Q: Which surface of the target does the binder cover?

A: The target is a PTS system transporter subunit IIA from Streptococcus, and the binder, a nanobody, covers a patch where helices, strands and a loop meet. All structures and outcomes here are computed, and none is a laboratory measurement.

Q: These are the starting sequences, each numbered sequentially rather than by an antibody scheme.

Target: MKNDDVGIYLEQPLTDKKSALKFLYDNCNIKDHISHNFFLENLEKREKQGSIEIAEGVILPHFEHEALTRTKIIIIRPLESIKNWSSTISKVDLVIALLYKAGDSLNEIKMLMKMLAKDSVIESLKNEEIEIVNQIIRSKLCK

Nanobody: QVQLVESGGGLVQPGRSLRLSCAASGYTISGATMAWYRQAPGKQRELVASIFFLGITVYADSVKGRFTISRDNGKNTVYLQMNSLKPEDTAVYYCNVKGTGYWGQGTQVTVSS

Structure prediction before any mutation:
Amino acid sequence: MKNDDVGIYLEQPLTDKKSALKFLYDNCNIKDHISHNFFLENLEKREKQGSIEIAEGVILPHFEHEALTRTKIIIIRPLESIKNWSSTISKVDLVIALLYKAGDSLNEIKMLMKMLAKDSVIESLKNEEIEIVNQIIRSKLCK
Amino acid sequence: QVQLVESGGGLVQPGRSLRLSCAASGYTISGATMAWYRQAPGKQRELVASIFFLGITVYADSVKGRFTISRDNGKNTVYLQMNSLKPEDTAVYYCNVKGTGYWGQGTQVTVSS
Repeated sequence: MKNDDVGIYLEQPLTDKKSALKFLYDNCNIKDHISHNFFLENLEKREKQGSIEIAEGVILPHFEHEALTRTKIIIIRPLESIKNWSSTISKVDLVIALLYKAGDSLNEIKMLMKMLAKDSVIESLKNEEIEIVNQIIRSKLCK
Repeated sequence: QVQLVESGGGLVQPGRSLRLSCAASGYTISGATMAWYRQAPGKQRELVASIFFLGITVYADSVKGRFTISRDNGKNTVYLQMNSLKPEDTAVYYCNVKGTGYWGQGTQVTVSS
């Protein structure tokens, strides 16, 4: 993936689900293709199908659409844990959002999932400084 | 009320196969990250396999090439096909909705000659 296809936003002053999802929408450069309302409805439908939590306090919302120009990965770490995200997710420390363009290769997504399967990677993404987080993510997903 | 029920465990000889099933009720698994874990006596519980959205799968190094995780959304069921079983695969196997407190009660797999 190109560097511009990966966004990393740490220590964000986001206090609830609504503000976190608006931040995601505003920072993934999809406004020309996907409306805000459609984006939110699609993510809500996804959450109703099953948990988006992939580790304690770590969620992976994903949005798939053919109108996307490129697949993007957006990482958001709020300054403080977001409480009560849903009835089944009591806190969120890290958001790893996937915007998947239908028909793109799954290679980088598979690499990301293999990384996230390691507890040491999850711990680093939750706690390390931006320089280390950038190195962890971009060294594997970007050329 | 979420319920995960594992089945398909048993006692088998080395080199044989077993297929574990995890039937979910009160929870739709099609979009969830589902996982199989195992715990041998006196050991910590370890991840065996995960299945993510888009059919992406991840395996522990010790089971790669021998075990296959899959799901049937129509039956709301996750499977673990275990081939070429070894004595070190002996454990209680648990189904889990990853990142949640939803666990099955486990099914025993014993590989012994």

Where does the nanobody make contact?

A: In CDR1, Y27 hydrogen-bonds to the backbone of target S51, and the G31 backbone to target R46. In CDR2, F52, F53, L54, I56 and V58 cover a largely hydrophobic patch that includes target L60, L98, Y100, I109 and M113. This is our working design, and substitutions always refer to the nanobody.

Q: F52 rests on target M113, while K98 in CDR3 grazes target E53, I54 and A117. Is the F52Y/K98H mutant predicted to bind less well than the working design?

A: Yes, far less well. It cannot be placed reliably on the target, and either substitution could be responsible.

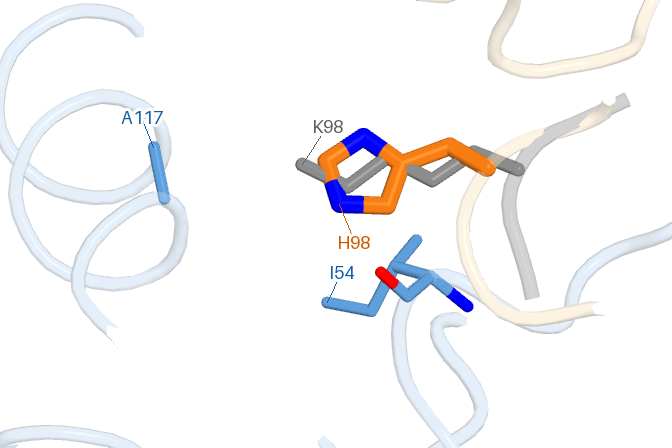
K98H near target I54 and A117, with the old side chain gray, the new one orange and target residues blue. Only one of the repeated predictions is pictured each time, with dashes for its possible hydrogen bonds; the text counts only contacts that most of the models share.

Q: G99 in CDR3 lightly touches target E53, I54 and A55. If we make G99Q, do we lose predicted affinity?

A: Yes, it falls, and the binding position becomes uncertain. Glutamine may be hard to accommodate in the loop as it stands.

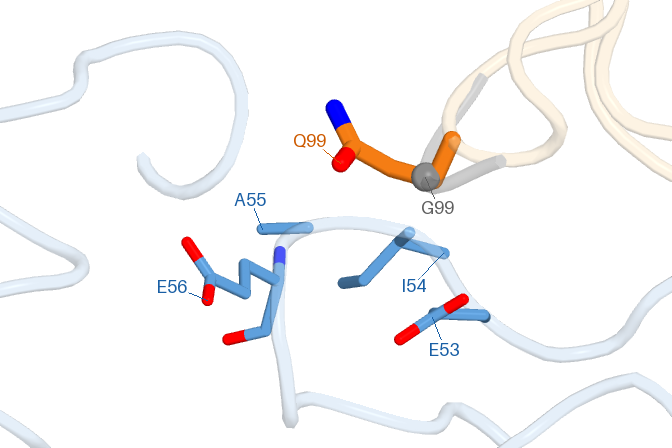
G99Q beside target E53, I54, A55 and E56.

Q: F52 lies against target M113, and G101 in CDR3 has no lasting contact. Tell me if F52Y/G101D compromises modelled binding.

A: Yes, it does, and no dependable pose emerges. A hydroxyl may suit the methionine poorly, but the new aspartate could also be the cause.

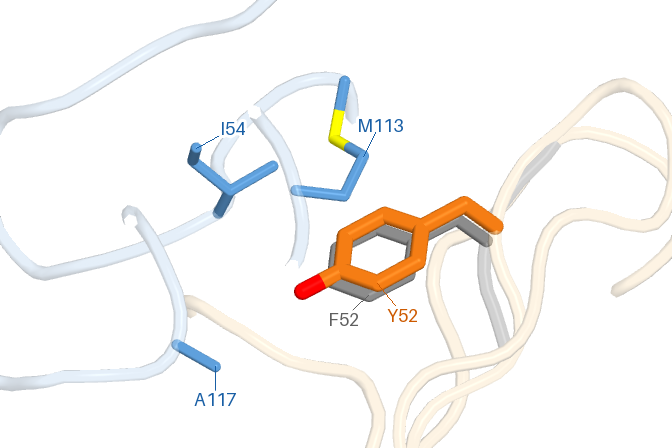
F52Y with target I54, M113 and A117.

Q: T33 in CDR1 brushes target S51 and I54. Is T33I expected to bind less well?

A: No, better, and it joins the working design. I33 only skims target I54, so the contacts don't explain the gain, though a nonpolar side chain plausibly suits that neighbor.

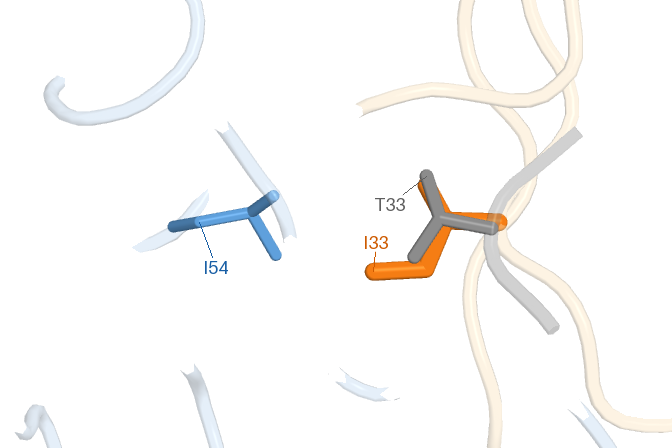
T33I next to target I54.

Q: With I33 in place, G99 still sits loosely by target E53, I54 and A55. If we make G99Q now, do we lose computed affinity?

A: Yes, it drops. Q99 lies against target S51 and E53 and hydrogen-bonds to the S51 backbone, but nanobody V58 loses target M113. Gains in one loop may come at another's expense.

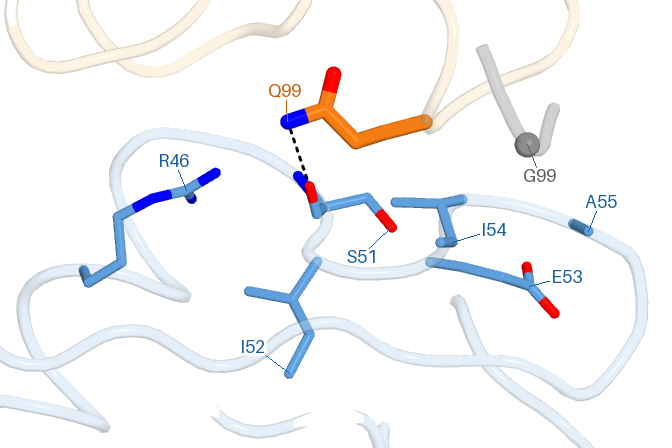
G99Q among target R46, S51, I52, E53, I54 and A55.

Q: T100 in CDR3 just reaches target S51. Tell me if T100G compromises predicted binding.

A: No, it stays about the same. G100 grazes target E53 instead, suggesting that the threonine adds little. The working design is unchanged.

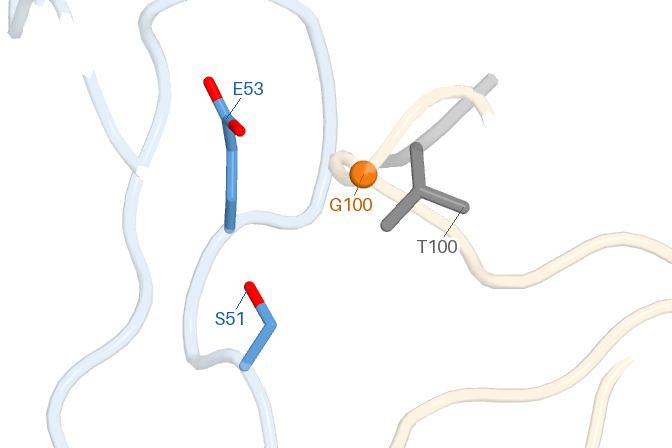
T100G near target S51 and E53.

Q: L54 in CDR2 leans on target Y100. Does L54T bind less well in the predictions?

A: Yes, much less well, with no trustworthy placement. Threonine is shorter and more polar, and probably cannot replace leucine's hydrophobic contact with the ring.

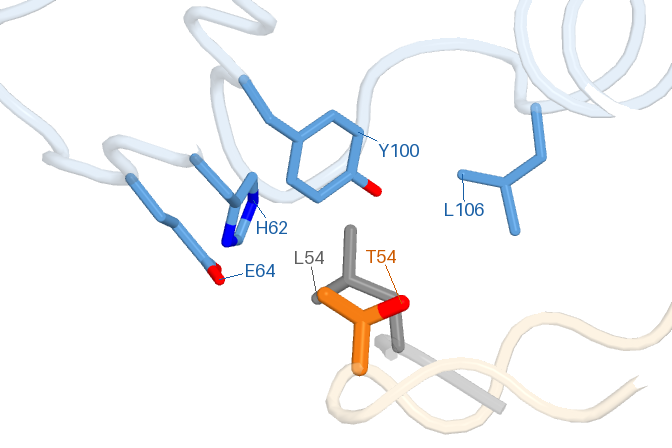
L54T with target H62, E64, Y100 and L106.

Q: F52 contacts target M113, and G99 skims target E53, I54 and A55. If we make F52D/G99Q, do we lose expected affinity?

A: Yes, sharply, and the pose is unresolved. G99Q alone costs less, so the aspartate probably adds harm by putting a charge against methionine.

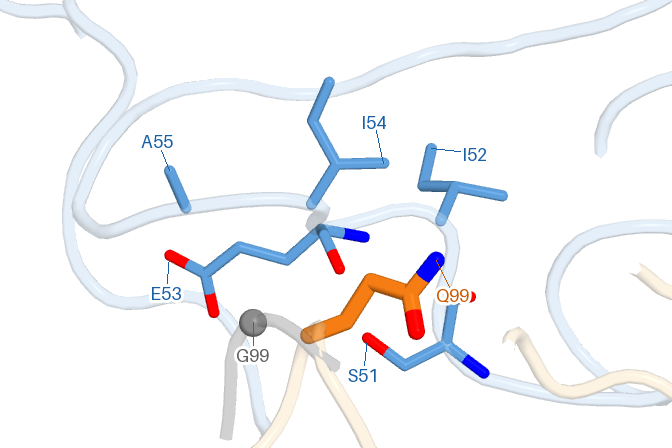
G99Q alongside target S51, I52, E53, I54 and A55.

Q: G99 brushes that same target loop, and T100 brushes target S51. Tell me if G99Q/T100G compromises modelled binding.

A: It doesn't; it strengthens it, and both substitutions are kept. Q99 settles against target S51 and I52, and G100 forms a backbone-to-backbone hydrogen bond with target E53. Nanobody Y27 gains a hydrogen bond to target R46, T28 pairs backbones with target Q49, and L54 reaches target I109. Nanobody V58 leaves target M113, and nanobody K64 no longer sits near the like charge of target K114. Neither substitution helps alone, so glycine's flexibility may let the glutamine fit.

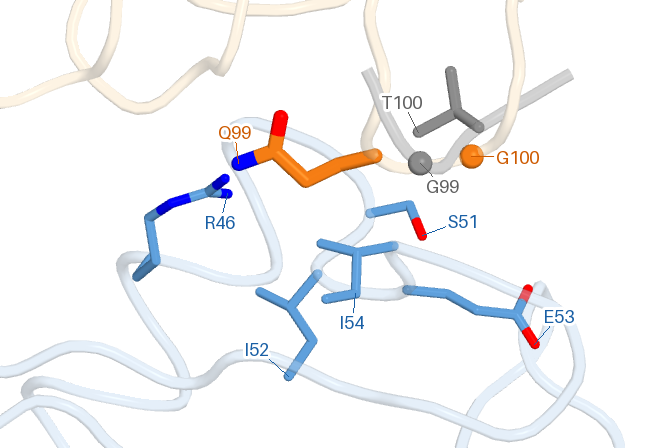
G99Q/T100G with target R46, S51, I52, E53 and I54.

Q: In CDR2, F53 covers target L60, H62 and L98, and L54 meets target Y100, L106 and I109. Is F53G/L54D predicted to bind less well?

A: Yes, far less well, and it finds no convincing position. Removing a ring and adding a charge probably undoes the hydrophobic packing, though their shares can't be separated.

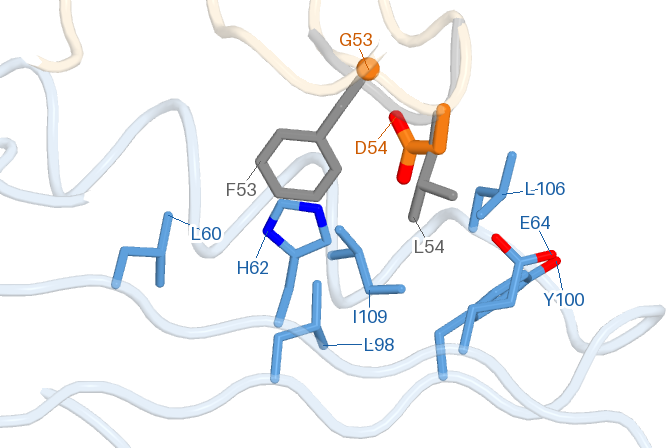
F53G/L54D with target L60, H62, L98, Y100, L106 and I109.

Q: L54 has those same partners, and nearby T57 lightly touches target K110. If we make L54A/T57G, do we lose computed affinity?

A: Yes, a great deal. A54 retains only target L106, G57 still grazes target K110, and nanobody Y27 stops resting on target S51. Alanine seems too small, consistent with L54T, although glycine may also loosen the loop.

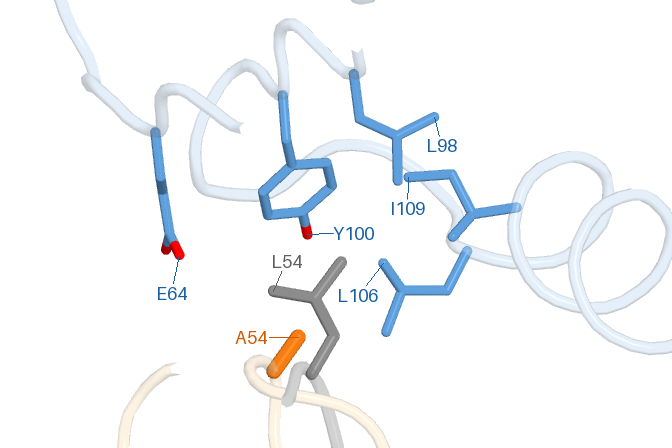
L54A with target E64, L98, Y100, L106 and I109.

Q: T28 in CDR1 lies against target Q49, their backbones hydrogen-bonded. Tell me if T28V compromises predicted binding.

A: It doesn't; it improves it, so V28 is carried forward. The contacts are unchanged and leave the gain unexplained. Valine has much the same shape as threonine, and the backbone bond needs no hydroxyl.

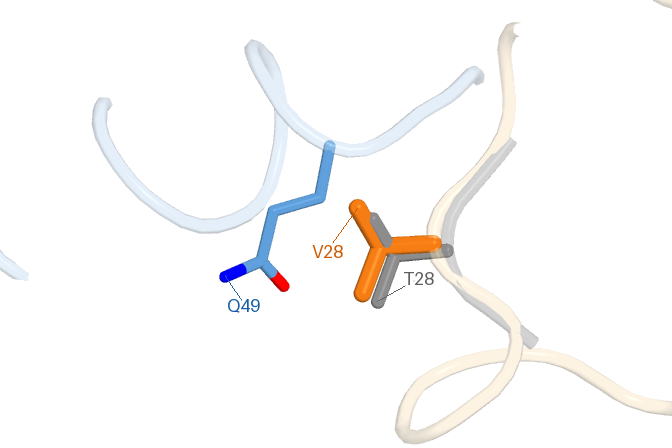
T28V beside target Q49.

Q: The G31 backbone now hydrogen-bonds to target R46 and H62, and Q99 lies along target S51, I52 and E53. Is G31S/Q99E expected to bind less well?

A: Yes, less well. E99 forms a salt bridge with target R46 and extends its packing to target I54, but S31 loses the backbone bonds and nanobody L54 loses target I109. The salt bridge apparently cannot offset those losses.

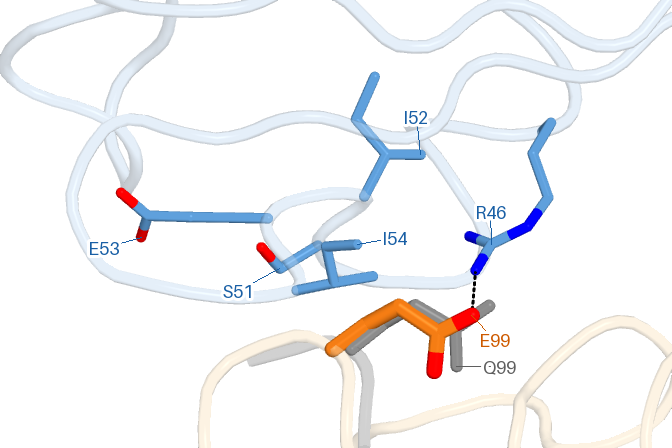
Q99E with target R46, S51, I52, E53 and I54.

Q: Y27 rests on target G50 and S51, hydrogen-bonding to target R46 and the S51 backbone. G100 pairs backbones with target E53. If we make Y27R/G100Y, do we lose modelled affinity?

A: Yes, heavily, and the nanobody shifts. R27 only brushes target T88, and Y100 of the nanobody trades the backbone bond for packing against target S51. Nanobody V28 and G31 lose their bonds to target Q49 and R46, while nanobody S30 bonds to the target Q49 backbone and I33 meets target I54. Repulsion between the arginines or bulk at position 100 could each drive the shift.

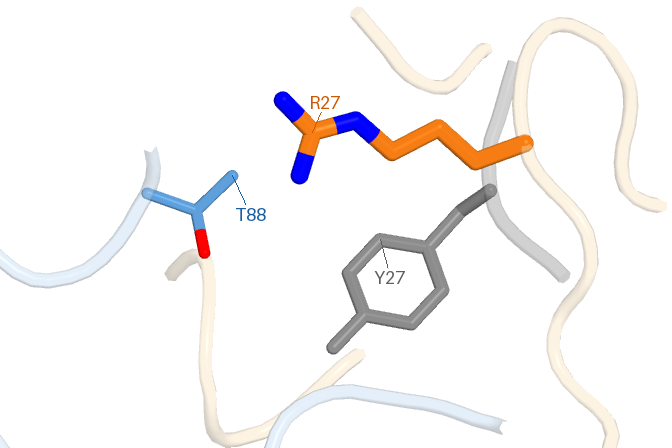
Y27R with target T88.

Q: F53 sits against target L60, H62 and L98, and V58 against target K114. Tell me if F53Y/V58Y compromises computed binding.

A: Yes, it does. Y53 keeps target H62 and L98 but loses L60, and Y58 hardly reaches target K114. Either larger side chain may fit less snugly.

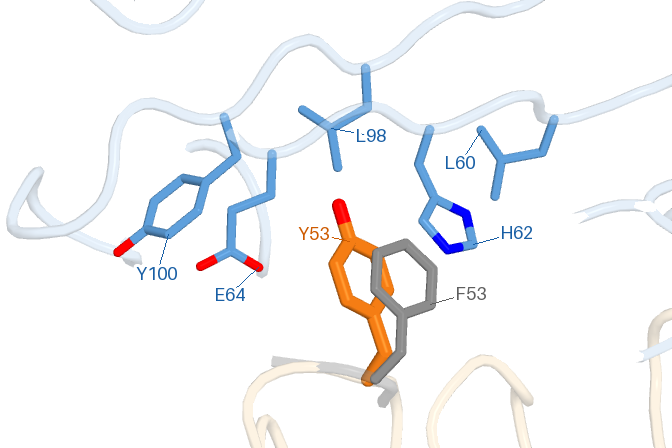
F53Y with target L60, H62, E64, L98 and Y100.

Q: G31 bonds through its backbone to target R46 and H62, and F52 touches target M113. Is G31D/F52R predicted to bind less well?

A: Yes, by a wide margin, with no reliable pose. Aspartate may crowd a close backbone approach, and arginine brings charge to a nonpolar contact; either could suffice.

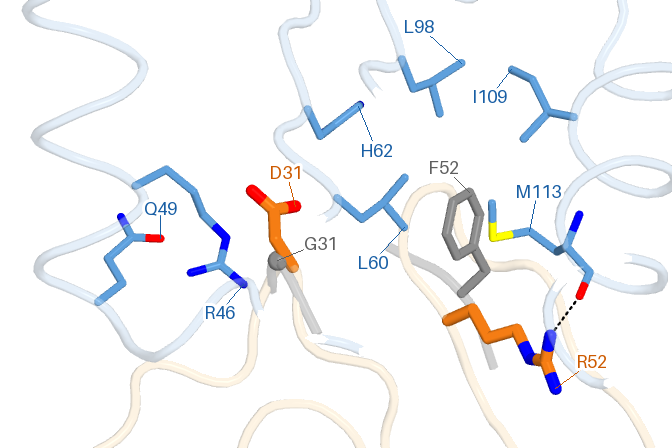
G31D/F52R with target R46, Q49, H62 and M113.

Q: G100 has its backbone bond to target E53, and Y102 in CDR3 skims target S51. If we make G100L/Y102L, do we lose expected affinity?

A: Yes, steeply, and the placement is uncertain. Leucine at 100 may obstruct the backbone pairing, as tyrosine might, but neither is tested alone.

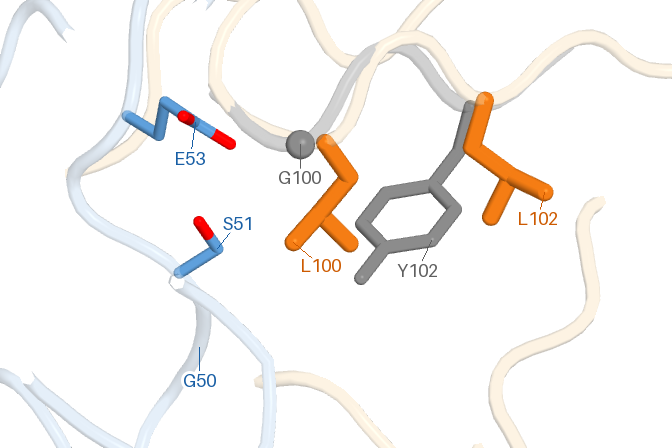
G100L/Y102L near target G50, S51 and E53.

Q: I56 in CDR2 contacts target L106, I109 and K110, and K98 lies against target I54. Tell me if I56V/K98R compromises predicted binding.

A: It doesn't; it strengthens it, and both are kept. V56 holds target L106 and K110 but gives up I109. R98 stays against target I54 and hydrogen-bonds to the backbones of target I54 and L116. Arginine's broad, hydrogen-donating tip suits backbone carbonyls and may explain the gain, though valine's part isn't isolated.

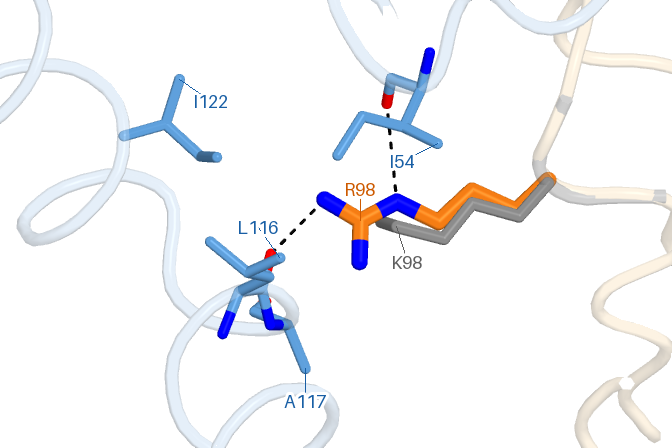
K98R with target I54, L116, A117 and I122.

Q: Which design comes out best overall?

A: The one carrying T28V/T33I/I56V/K98R/G99Q/T100G. It is predicted to bind far better than the start, and its interface is modelled with confidence.

Final nanobody: QVQLVESGGGLVQPGRSLRLSCAASGYVISGAIMAWYRQAPGKQRELVASIFFLGVTVYADSVKGRFTISRDNGKNTVYLQMNSLKPEDTAVYYCNVRQGGYWGQGTQVTVSS

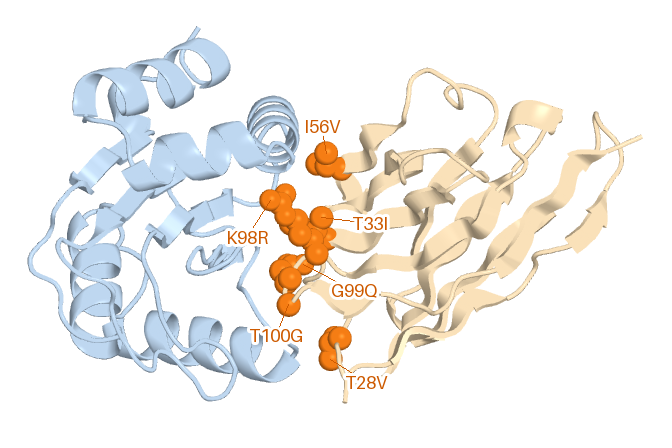
The final complex, with the target pale blue, the nanobody pale orange and side chains that differ from the start as orange spheres.

Q: What does this target want from a binder?

A: The predictions favor a hydrophobic CDR2: F52 on target M113, F53 on target L60, H62 and L98, and L54 on target Y100, L106 and I109, with valines at 56 and 58 beside the target's helix. In CDR1, they favor Y27 against target R46 and S51, nonpolar V28 and I33, and glycine at 31, whose backbone bonds to target R46. In CDR3, they favor R98 reaching the target's backbone, and Q99 together with G100 along the loop from target S51 to E53.

They disfavor a shorter, polar residue at nanobody position 54, and Q99 while threonine remains at 100. Charges at 52 or 54, replacing Y27, F53 or G31, and bulk at 100 also look best avoided, though that evidence comes only from paired substitutions.